Designing a minibinder for an EfeO-type cupredoxin-like protein

A histidine sits in a surface loop of the target, with leucine and alanine before it and a proline and two threonines after it. The target is an EfeO-type cupredoxin-like domain-containing protein from an Actinomycetes bacterium, possibly just one domain of it, and the binder is a helical protein of 92 residues.

Target sequence: MTKVRMFTLALAVGGSLALAACGGGNGGGGEGTTGPATETPATTAPTATTTGGPVVVTITAPSGAANSGFAEKSVSAPADTPFTIHFVNDDPGIPHNVQIFEGQDTSGEPIWAPEGDALITGPGEVDYEIPALPAGTYTFNCLAHPTTMVGTLTVS

Starting binder: QLSTEERVARILERHAKNAPPEFKENLELYKKPDPDIEEVKKRLIKLIMQDEVSGYMLMDAYLNKLRKTDPEKAKEVEDEIIKEVRELKKQQ

Backbone model:
Amino acid sequence: MTKVRMFTLALAVGGSLALAACGGGNGGGGEGTTGPATETPATTAPTATTTGGPVVVTITAPSGAANSGFAEKSVSAPADTPFTIHFVNDDPGIPHNVQIFEGQDTSGEPIWAPEGDALITGPGEVDYEIPALPAGTYTFNCLAHPTTMVGTLTVS
Amino acid sequence: QLSTEERVARILERHAKNAPPEFKENLELYKKPDPDIEEVKKRLIKLIMQDEVSGYMLMDAYLNKLRKTDPEKAKEVEDEIIKEVRELKKQQ
């Protein structure tokens, strides 16, 4: 889970007119809302991952990847379906990761990145769980090598 | 639309907003047309040891520029930085 889904629901500023009935003292809650946060309902986001055999896409950082890029220049995944990126870092001693952008512009915010912008140092591997994406063209790159290690993810 | 250099500049400037002050100082090395390579190596190693993302990101930008004019030197510099970082990490 690379994304924290802590939604504090904005308290609706109740319809102004319901206010006419407000006994402000009992519903005000301004001070009472400091009650212990012990009952924060842990909202577990629905796990989009199925147990039945996920779609797996392999992306590899070969030895020398900081110069030559990922082994895979273009990969594909099905639309509206969670999938796994099996990332293999074969570049000894060099940290790499994968992050995903909508479209071709990698100068903005990624639409997906590893939790905490984590890098893995080669040799090693990791599975990234990608949420369902709408059909479209996406770009992936390495956070540490954002202009050298770039590829295309086609979601259809 | 944007040239490669303009894209690199935007990525580096966006990162600089929240990076250590040393990243901003080392951005000036990237901007120099002919920097002292030994000074570049020393500063990149120091930055990598402080903040791996900042260090490797700036190293990527610098080495890509160097590769355009001297690819053998770029590989030599890369190998030296990697070796030294590895040695320093063993001491941690």
């Amino acid at each position: 889970m690379t994304k924290v889904r802590m939604f504090t629901l904005a308290l609706a500023v109740g319809g102004s007119l319901a206010l006419a009935a407000c006994g402000g003292g009992n519903g005000g809650g301004g001070e009472g809302t400091t009650g212990p946060a012990t009952e924060t309902p842990a909202t577990t986001a629905p796990t989009a991952t199925t147990t039945g055999g996920p779609v797996v896409v392999t992306i590899t950082a070969p030895s020398g990847a900081a110069n030559s890029g990922f082994a895979e220049k273009s990969v594909s995944a099905p639309a509206d379906t969670p999938f796994t990126i099996h990332f293999v870092n074969d570049d000894p001693g060099i940290p790499h990761n994968v992050q995903i952008f909508e479209g071709q512009d990698t100068s903005g915010e990624p639409i997906w990145a590893p939790e905490g912008d984590a890098l893995i140092t080669g040799p090693g591997e990791v599975d990234y769980e990608i949420p369902a994406l709408p059909a479209g063209t996406y770009t992936f790159n390495c956070l540490a090598h954002p202009t050298t290690m770039v590829g295309t993810l086609t979601v259809s | 639309q944007l040239s490669t250099e303009e894209r690199v500049a935007r990525i580096l400037e966006r990162h600089a907003k929240n990076a250590p002050p040393e990243f901003k100082e080392n951005l000036e090395l990237y901007k120099k047309p002919d920097p002292d390579i030994e000074e570049v190596k020393k500063r990149l190693i120091k930055l990598i040891m402080q903040d791996e993302v900042s260090g490797y990101m700036l190293m990527d930008a610098y080495l890509n520029k160097l590769r355009k004019t001297d690819p053998e030197k770029a590989k030599e510099v890369e190998d030296e930085i990697i070796k030294e970082v590895r040695e320093l990490k063993k001491q941690q």

At the start, the binder's fourth helix lies along the target's His145 loop, from Leu143 to Thr148. Its first helix reaches both this loop and the target's Ser107 to Glu109, while its fifth meets the target's Ile94. All structures and changes in binding described here come from computer modelling, with no laboratory measurement. Each variant makes one or two swaps in the binder and is compared with the current lead, the best design up to that point.

1. What happens on swapping arginine 14 to tyrosine, in the first helix? Prediction: the modelled interface deteriorates sharply. The binder's Arg14 forms a salt bridge with the target's Glu109 and a hydrogen bond to the backbone of Gly108. The tyrosine variant cannot be placed reliably on the target, so its contacts are unknown. A stiff, neutral ring is probably a poor substitute for a flexible, charged side chain beside this polar loop. The starting design remains the current lead.

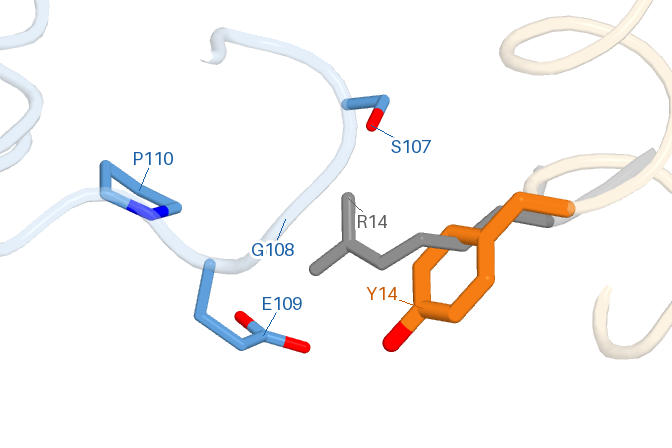
Arginine 14 to tyrosine, overlaid on the earlier design's pose near target Ser107 to Pro110, with the old side chain gray, the new one orange and target residues blue. Only one of the repeated predictions is pictured each time, with dashes for its possible hydrogen bonds; the text follows the consensus of the predictions, so the two can differ.

2. How does the design respond to swapping glutamate 78 to histidine, in the fifth helix? Prediction: this is a far better predicted binder. Glu78 only grazes the target's Ala66, whereas His78 rests against Ala66 and Asn67 and hydrogen-bonds to the latter. Elsewhere, the binder's Tyr56 gains contact with the target's His145, and its Asp60 reaches Pro146 and bonds to the backbone of Thr147. A ring that offers both a flat face and polar nitrogens may help seat the binder. This variant becomes the current lead.

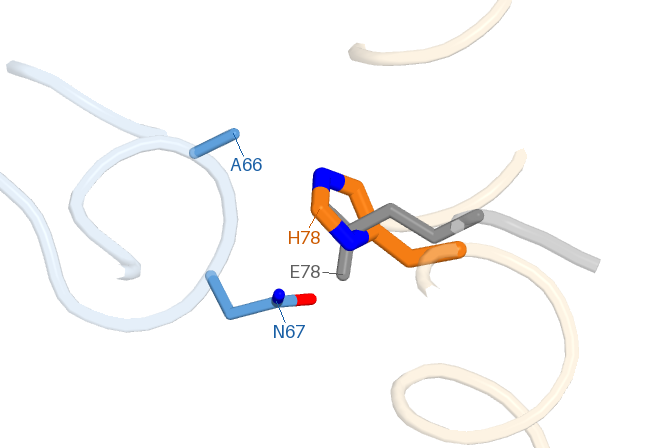
Glutamate 78 to histidine, with the target's Ala66 and Asn67.

3. What follows from swapping arginine 67 to serine, in the fourth helix? Prediction: the swap is predicted to weaken binding greatly. The binder's Arg67 hydrogen-bonds to the target's Asn67 and Thr148, linking separate parts of the site. Serine keeps no lasting contact with the target. It can form hydrogen bonds too, but is presumably too short to reach these partners. Arginine stays.

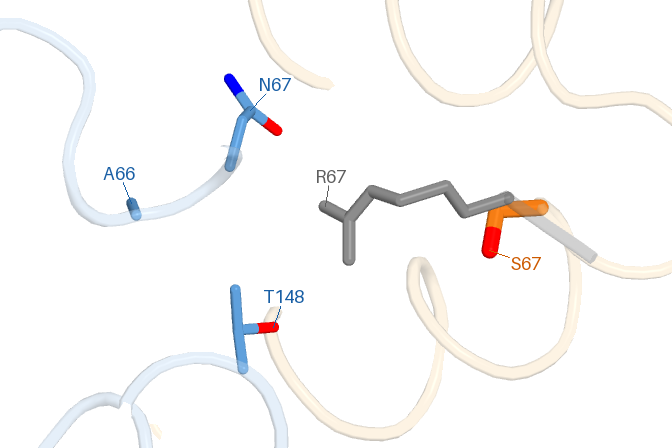
Arginine 67 to serine, with the target's Ala66, Asn67 and Thr148.

4. What is the effect of swapping aspartate 79 to glutamate, in the fifth helix? Prediction: the modelled interface deteriorates severely. The binder's Asp79 just brushes the target's Asn67, and Glu79 has no consistent contact. The charge is the same and the side chain only one carbon longer, so the contacts do not explain a loss this large. The swap is dropped.

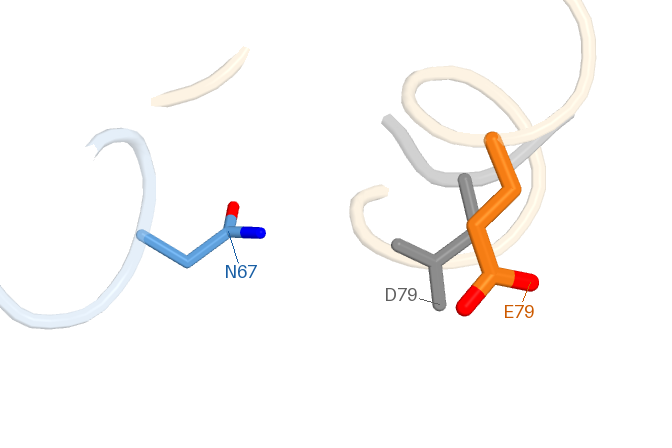
Aspartate 79 to glutamate, with the target's Asn67.

5. What comes of swapping leucine 2 to lysine, near the N-terminus, and arginine 86 to tyrosine, in the fifth helix? Prediction: the pair is predicted to be tolerated, with essentially no change. Leu2's faint contact with the target's Ser107 disappears, as does Arg86's hydrogen bond to the backbone of Pro92, and neither replacement settles on the target. The binder's Arg10 gains a salt bridge to Asp105 and a hydrogen bond to Ser107, and its Glu52 meets Pro95. However, its His78 loses Asn67 and its Tyr56 loses His145. Gains and losses may cancel, and the current lead is unchanged.

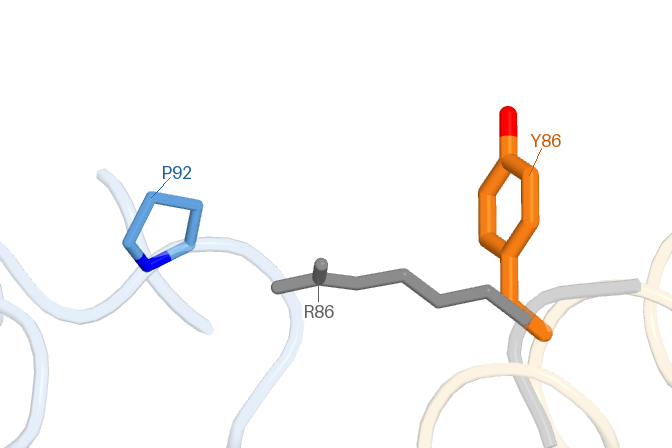
Arginine 86 to tyrosine, with the target's Pro92.

6. How does swapping arginine 7 to tyrosine, in the first helix, affect the design? Prediction: the result is a poorer predicted binder. Arg7 forms a salt bridge with the target's Asp105. Tyrosine still lies against that aspartate but has no positive charge to pair with it, a plausible reason for the decline. Arg7 is retained.

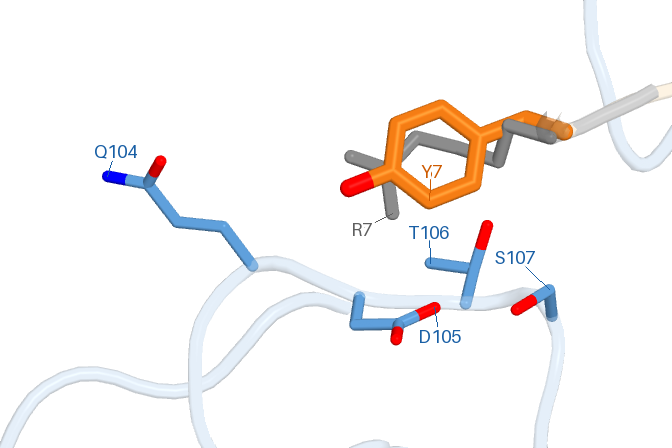
Arginine 7 to tyrosine, with the target's Gln104 to Ser107.

7. What happens on swapping asparagine 64 to histidine, in the fourth helix? Prediction: the modelled interface improves. Asn64 hydrogen-bonds to the target's Thr147, while His64 leans on the same threonine without that bond. Threonine carries a methyl group as well as a hydroxyl, and a ring covering it may be worth more here than an exposed hydrogen bond. The variant, with His64 and His78, becomes the current lead.

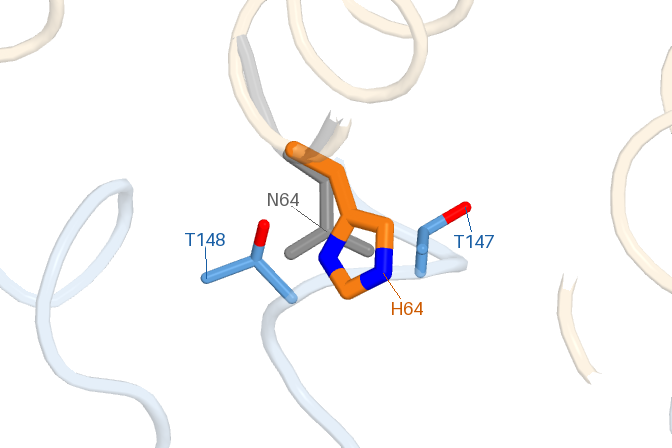
Asparagine 64 to histidine, with the target's Thr147 and Thr148.

8. What is the effect of swapping methionine 57 to phenylalanine, also in the fourth helix? Prediction: the swap is predicted to be highly damaging. The binder's Met57 lies against the target's Pro146, and its backbone hydrogen-bonds to that of Ala144. With phenylalanine, no dependable binding arrangement emerges. Both residues are hydrophobic, so shape is the likelier problem: a broad, rigid ring may not fit where the helix comes so close to the loop. The swap is not kept.

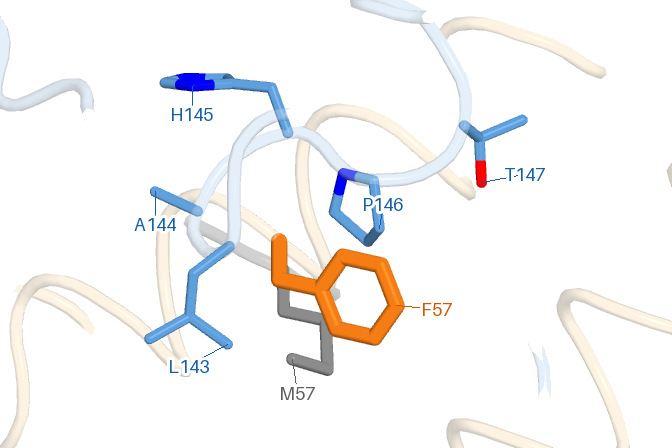
Methionine 57 to phenylalanine, overlaid on the earlier design's pose beside the target's Leu143 to Thr147.

9. What follows from swapping arginine 14 to tryptophan, in the first helix, and lysine 75 to asparagine, in the fifth? Prediction: this is a much poorer predicted binder. Trp14 spreads over the target's Ser107, Gly108 and Glu109 but gives up arginine's salt bridge. Asn75 hydrogen-bonds to the target's Asn67, which Lys75 only skims. Meanwhile the binder's Arg10 loses Ser107, and its Arg67 loses the bond to Thr148. The swaps cannot be judged separately, though the earlier tyrosine result makes an aromatic ring at position 14 the natural suspect. Neither is carried forward.

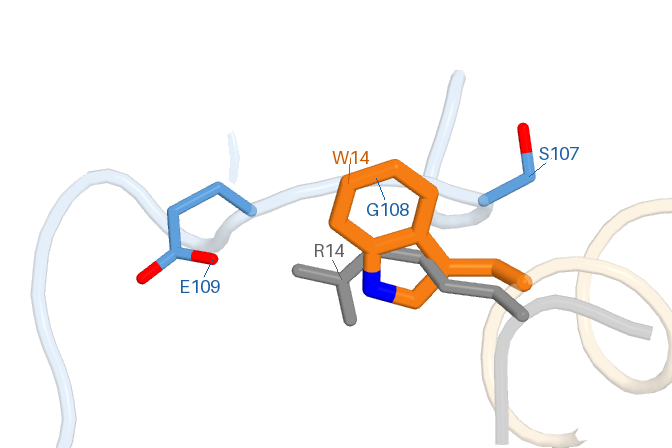
Arginine 14 to tryptophan, with the target's Ser107, Gly108 and Glu109.

10. How does the design respond to swapping isoleucine 11 to threonine, in the first helix, and aspartate 60 to glutamate, in the fourth? Prediction: together they are predicted to impair binding severely. Ile11 spans two target loops, touching Thr106, Ser107 and Pro146. Asp60 nestles against His145, Pro146 and Thr147, and hydrogen-bonds to the backbones and side chains of Thr147 and Thr148. The variant's position on the target is too uncertain to assign contacts. Threonine offers less hydrophobic surface, and glutamate may overshoot the bonding groups, so either could be responsible. The current lead stands.

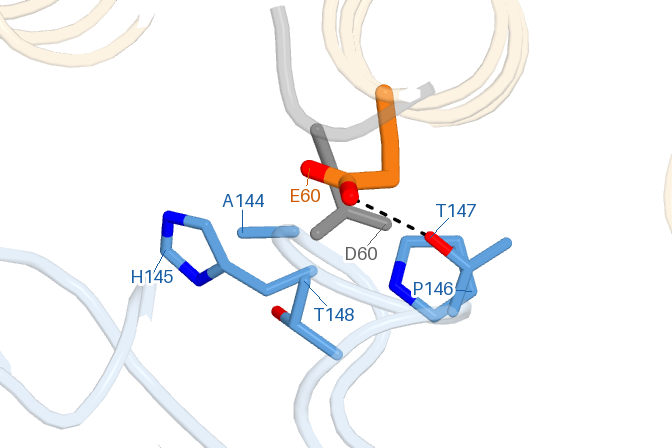
Aspartate 60 to glutamate, with the target's Ala144 to Thr148.

11. What comes of swapping valine 53 to tyrosine, in the fourth helix? Prediction: the modelled interface deteriorates greatly. Val53 sits against the target's Leu143, and Tyr53 touches Ala144 as well. The binder's Arg7 and Arg14 gain hydrogen bonds to the backbones of Gln104 and Gly108 respectively, and its Tyr56 reaches Ile94. Its Ile11 loses Thr106, and Arg14 no longer lies snugly on Gly108. These scattered changes suggest that the bulky ring shifts the binder, so added contacts need not mean a better fit. Valine stays.

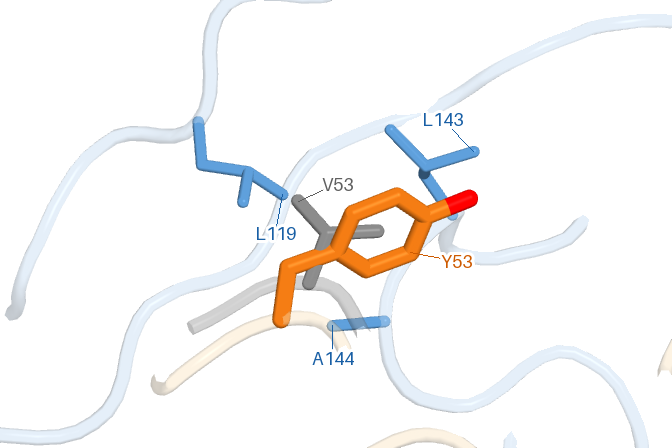
Valine 53 to tyrosine, with the target's Leu119, Leu143 and Ala144.

12. What happens on swapping aspartate 60 to histidine? Prediction: binding is predicted to weaken drastically. The binder's Asp60 accepts hydrogen bonds from the target's Thr147 and Thr148, and the histidine variant finds no trustworthy placement. This swap isolates position 60, and suggests that the loop needs a short carboxylate whose geometry a larger ring cannot copy. That would also fit the glutamate variant. Asp60 is kept.

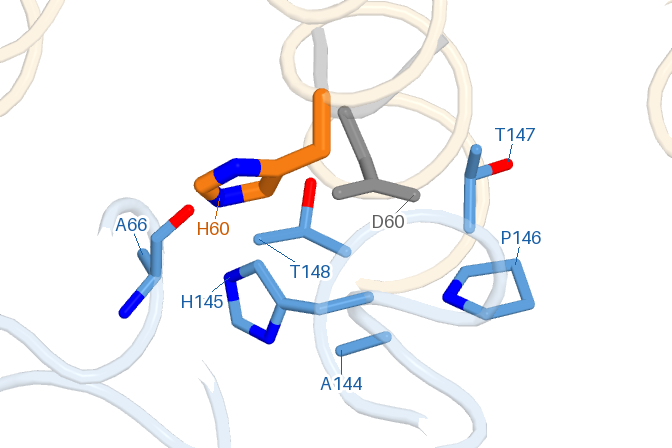
Aspartate 60 to histidine, overlaid on the earlier design's pose with the target's Ala66 and Ala144 to Thr148.

13. What is the effect of swapping arginine 7 to leucine and arginine 67 to threonine? Prediction: the combination is predicted to be very damaging. In the current lead, Arg7 only skirts the target's Gln104 to Ser107, and Leu7 settles against Ser107. Thr67 makes no stable contact, forfeiting arginine's hydrogen bonds to the target's Asn67 and Thr148, and the binder's His64 loses Thr147. The echo of the serine variant points to position 67, although replacing Arg7 was also unfavorable earlier. Both arginines remain.

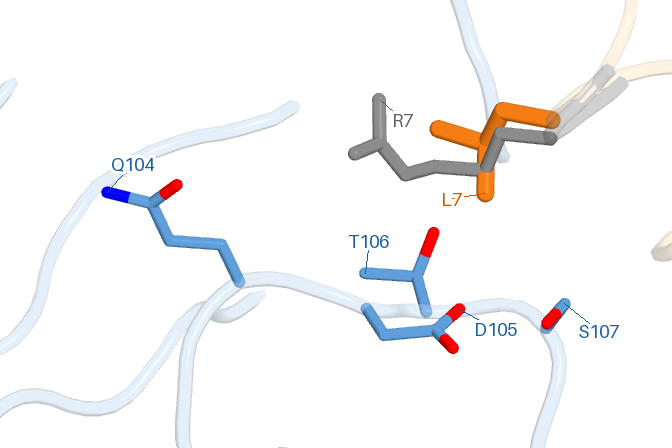
Arginine 7 to leucine, with the target's Gln104 to Ser107.

14. What follows from swapping asparagine 26 to threonine, in the second helix, and methionine 57 to leucine, in the fourth? Prediction: the pair is predicted to improve binding. Neither residue at position 26 has a persistent contact with the target. Leu57 keeps the contact with the target's Pro146 but not the backbone bond to Ala144. The first helix adjusts: Thr4 meets the target's Thr147 as Val8 leaves it, Arg7 settles on Thr106 and Ser107, Ile11 loses Thr106, and Arg14 stops resting on Glu109. Leucine may supply hydrophobic contact without phenylalanine's bulk, but an indirect effect of Thr26 cannot be excluded. Both swaps enter the current lead.

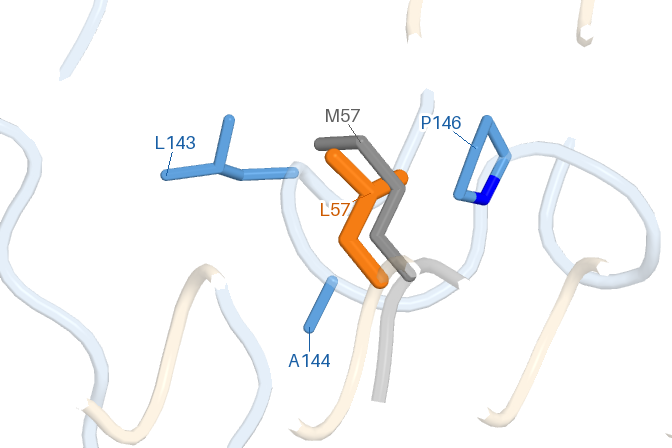
Methionine 57 to leucine, with the target's Leu143, Ala144 and Pro146.

15. How does the design respond to swapping arginine 10 to leucine, in the first helix, and isoleucine 82 to lysine, in the fifth? Prediction: the variant is a far poorer predicted binder. Position 10 still touches the target's Ser107, and position 82 still touches Ile94, so the contacts alone do not explain the result. Chemical mismatch might, since leucine faces a polar serine and lysine brings charge toward a hydrophobic isoleucine. Neither swap is tested alone, and neither is kept.

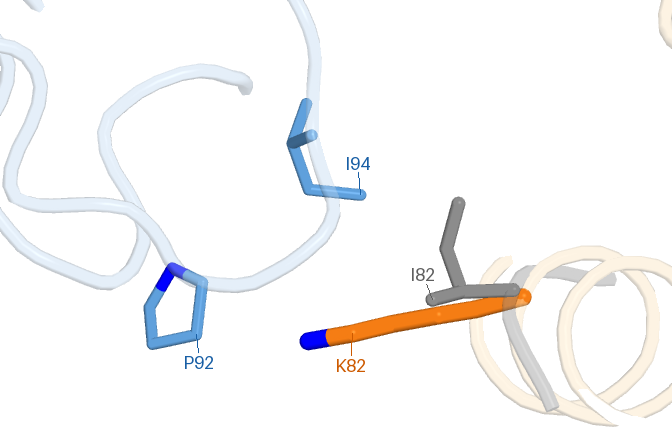
Isoleucine 82 to lysine, with the target's Pro92 and Ile94.

The best design overall is variant 14, which carries Thr26, Leu57, His64 and His78. It is a far better predicted binder than the starting design, and its interface is modelled with confidence.

Final binder: QLSTEERVARILERHAKNAPPEFKETLELYKKPDPDIEEVKKRLIKLIMQDEVSGYLLMDAYLHKLRKTDPEKAKEVHDEIIKEVRELKKQQ

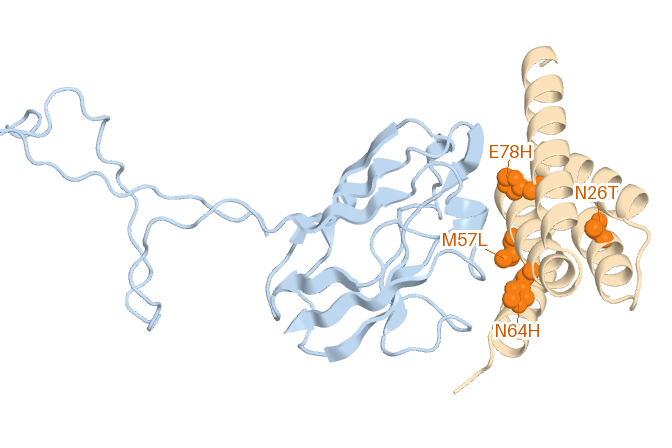
The whole final complex, with the target pale blue, the binder pale orange and side chains that differ from the start as orange spheres.

For this target, the predictions favor a binder fitted closely to the His145 loop. They favor a short carboxylate at binder position 60 to hydrogen-bond with the target's Thr147, histidine at 64 to cover that threonine, and a long arginine at 67 to reach the target's Asn67. Around these sit aliphatic side chains: Val53 against the target's Leu119 and Leu143, and Leu57 against Pro146. Ile11 and Ile82 also contribute contacts, though their importance is inferred only from paired swaps, and Tyr56, on the target's Pro95, is untested.

Along the target's polar Ser107 loop, the predictions favor arginine at binder positions 7 and 14, and less certainly at 10. In the final model these work through close contact and Arg14's hydrogen bonds to the loop's backbone, so salt bridges may not be the whole explanation. Histidine is strongly favored over glutamate at 78, although its direct contacts do not persist in the final model. The modelled results argue against aromatic rings at binder positions 7, 14, 53 and 57, short side chains at 67, larger ones at 60 and, for unexplained reasons, glutamate at 79.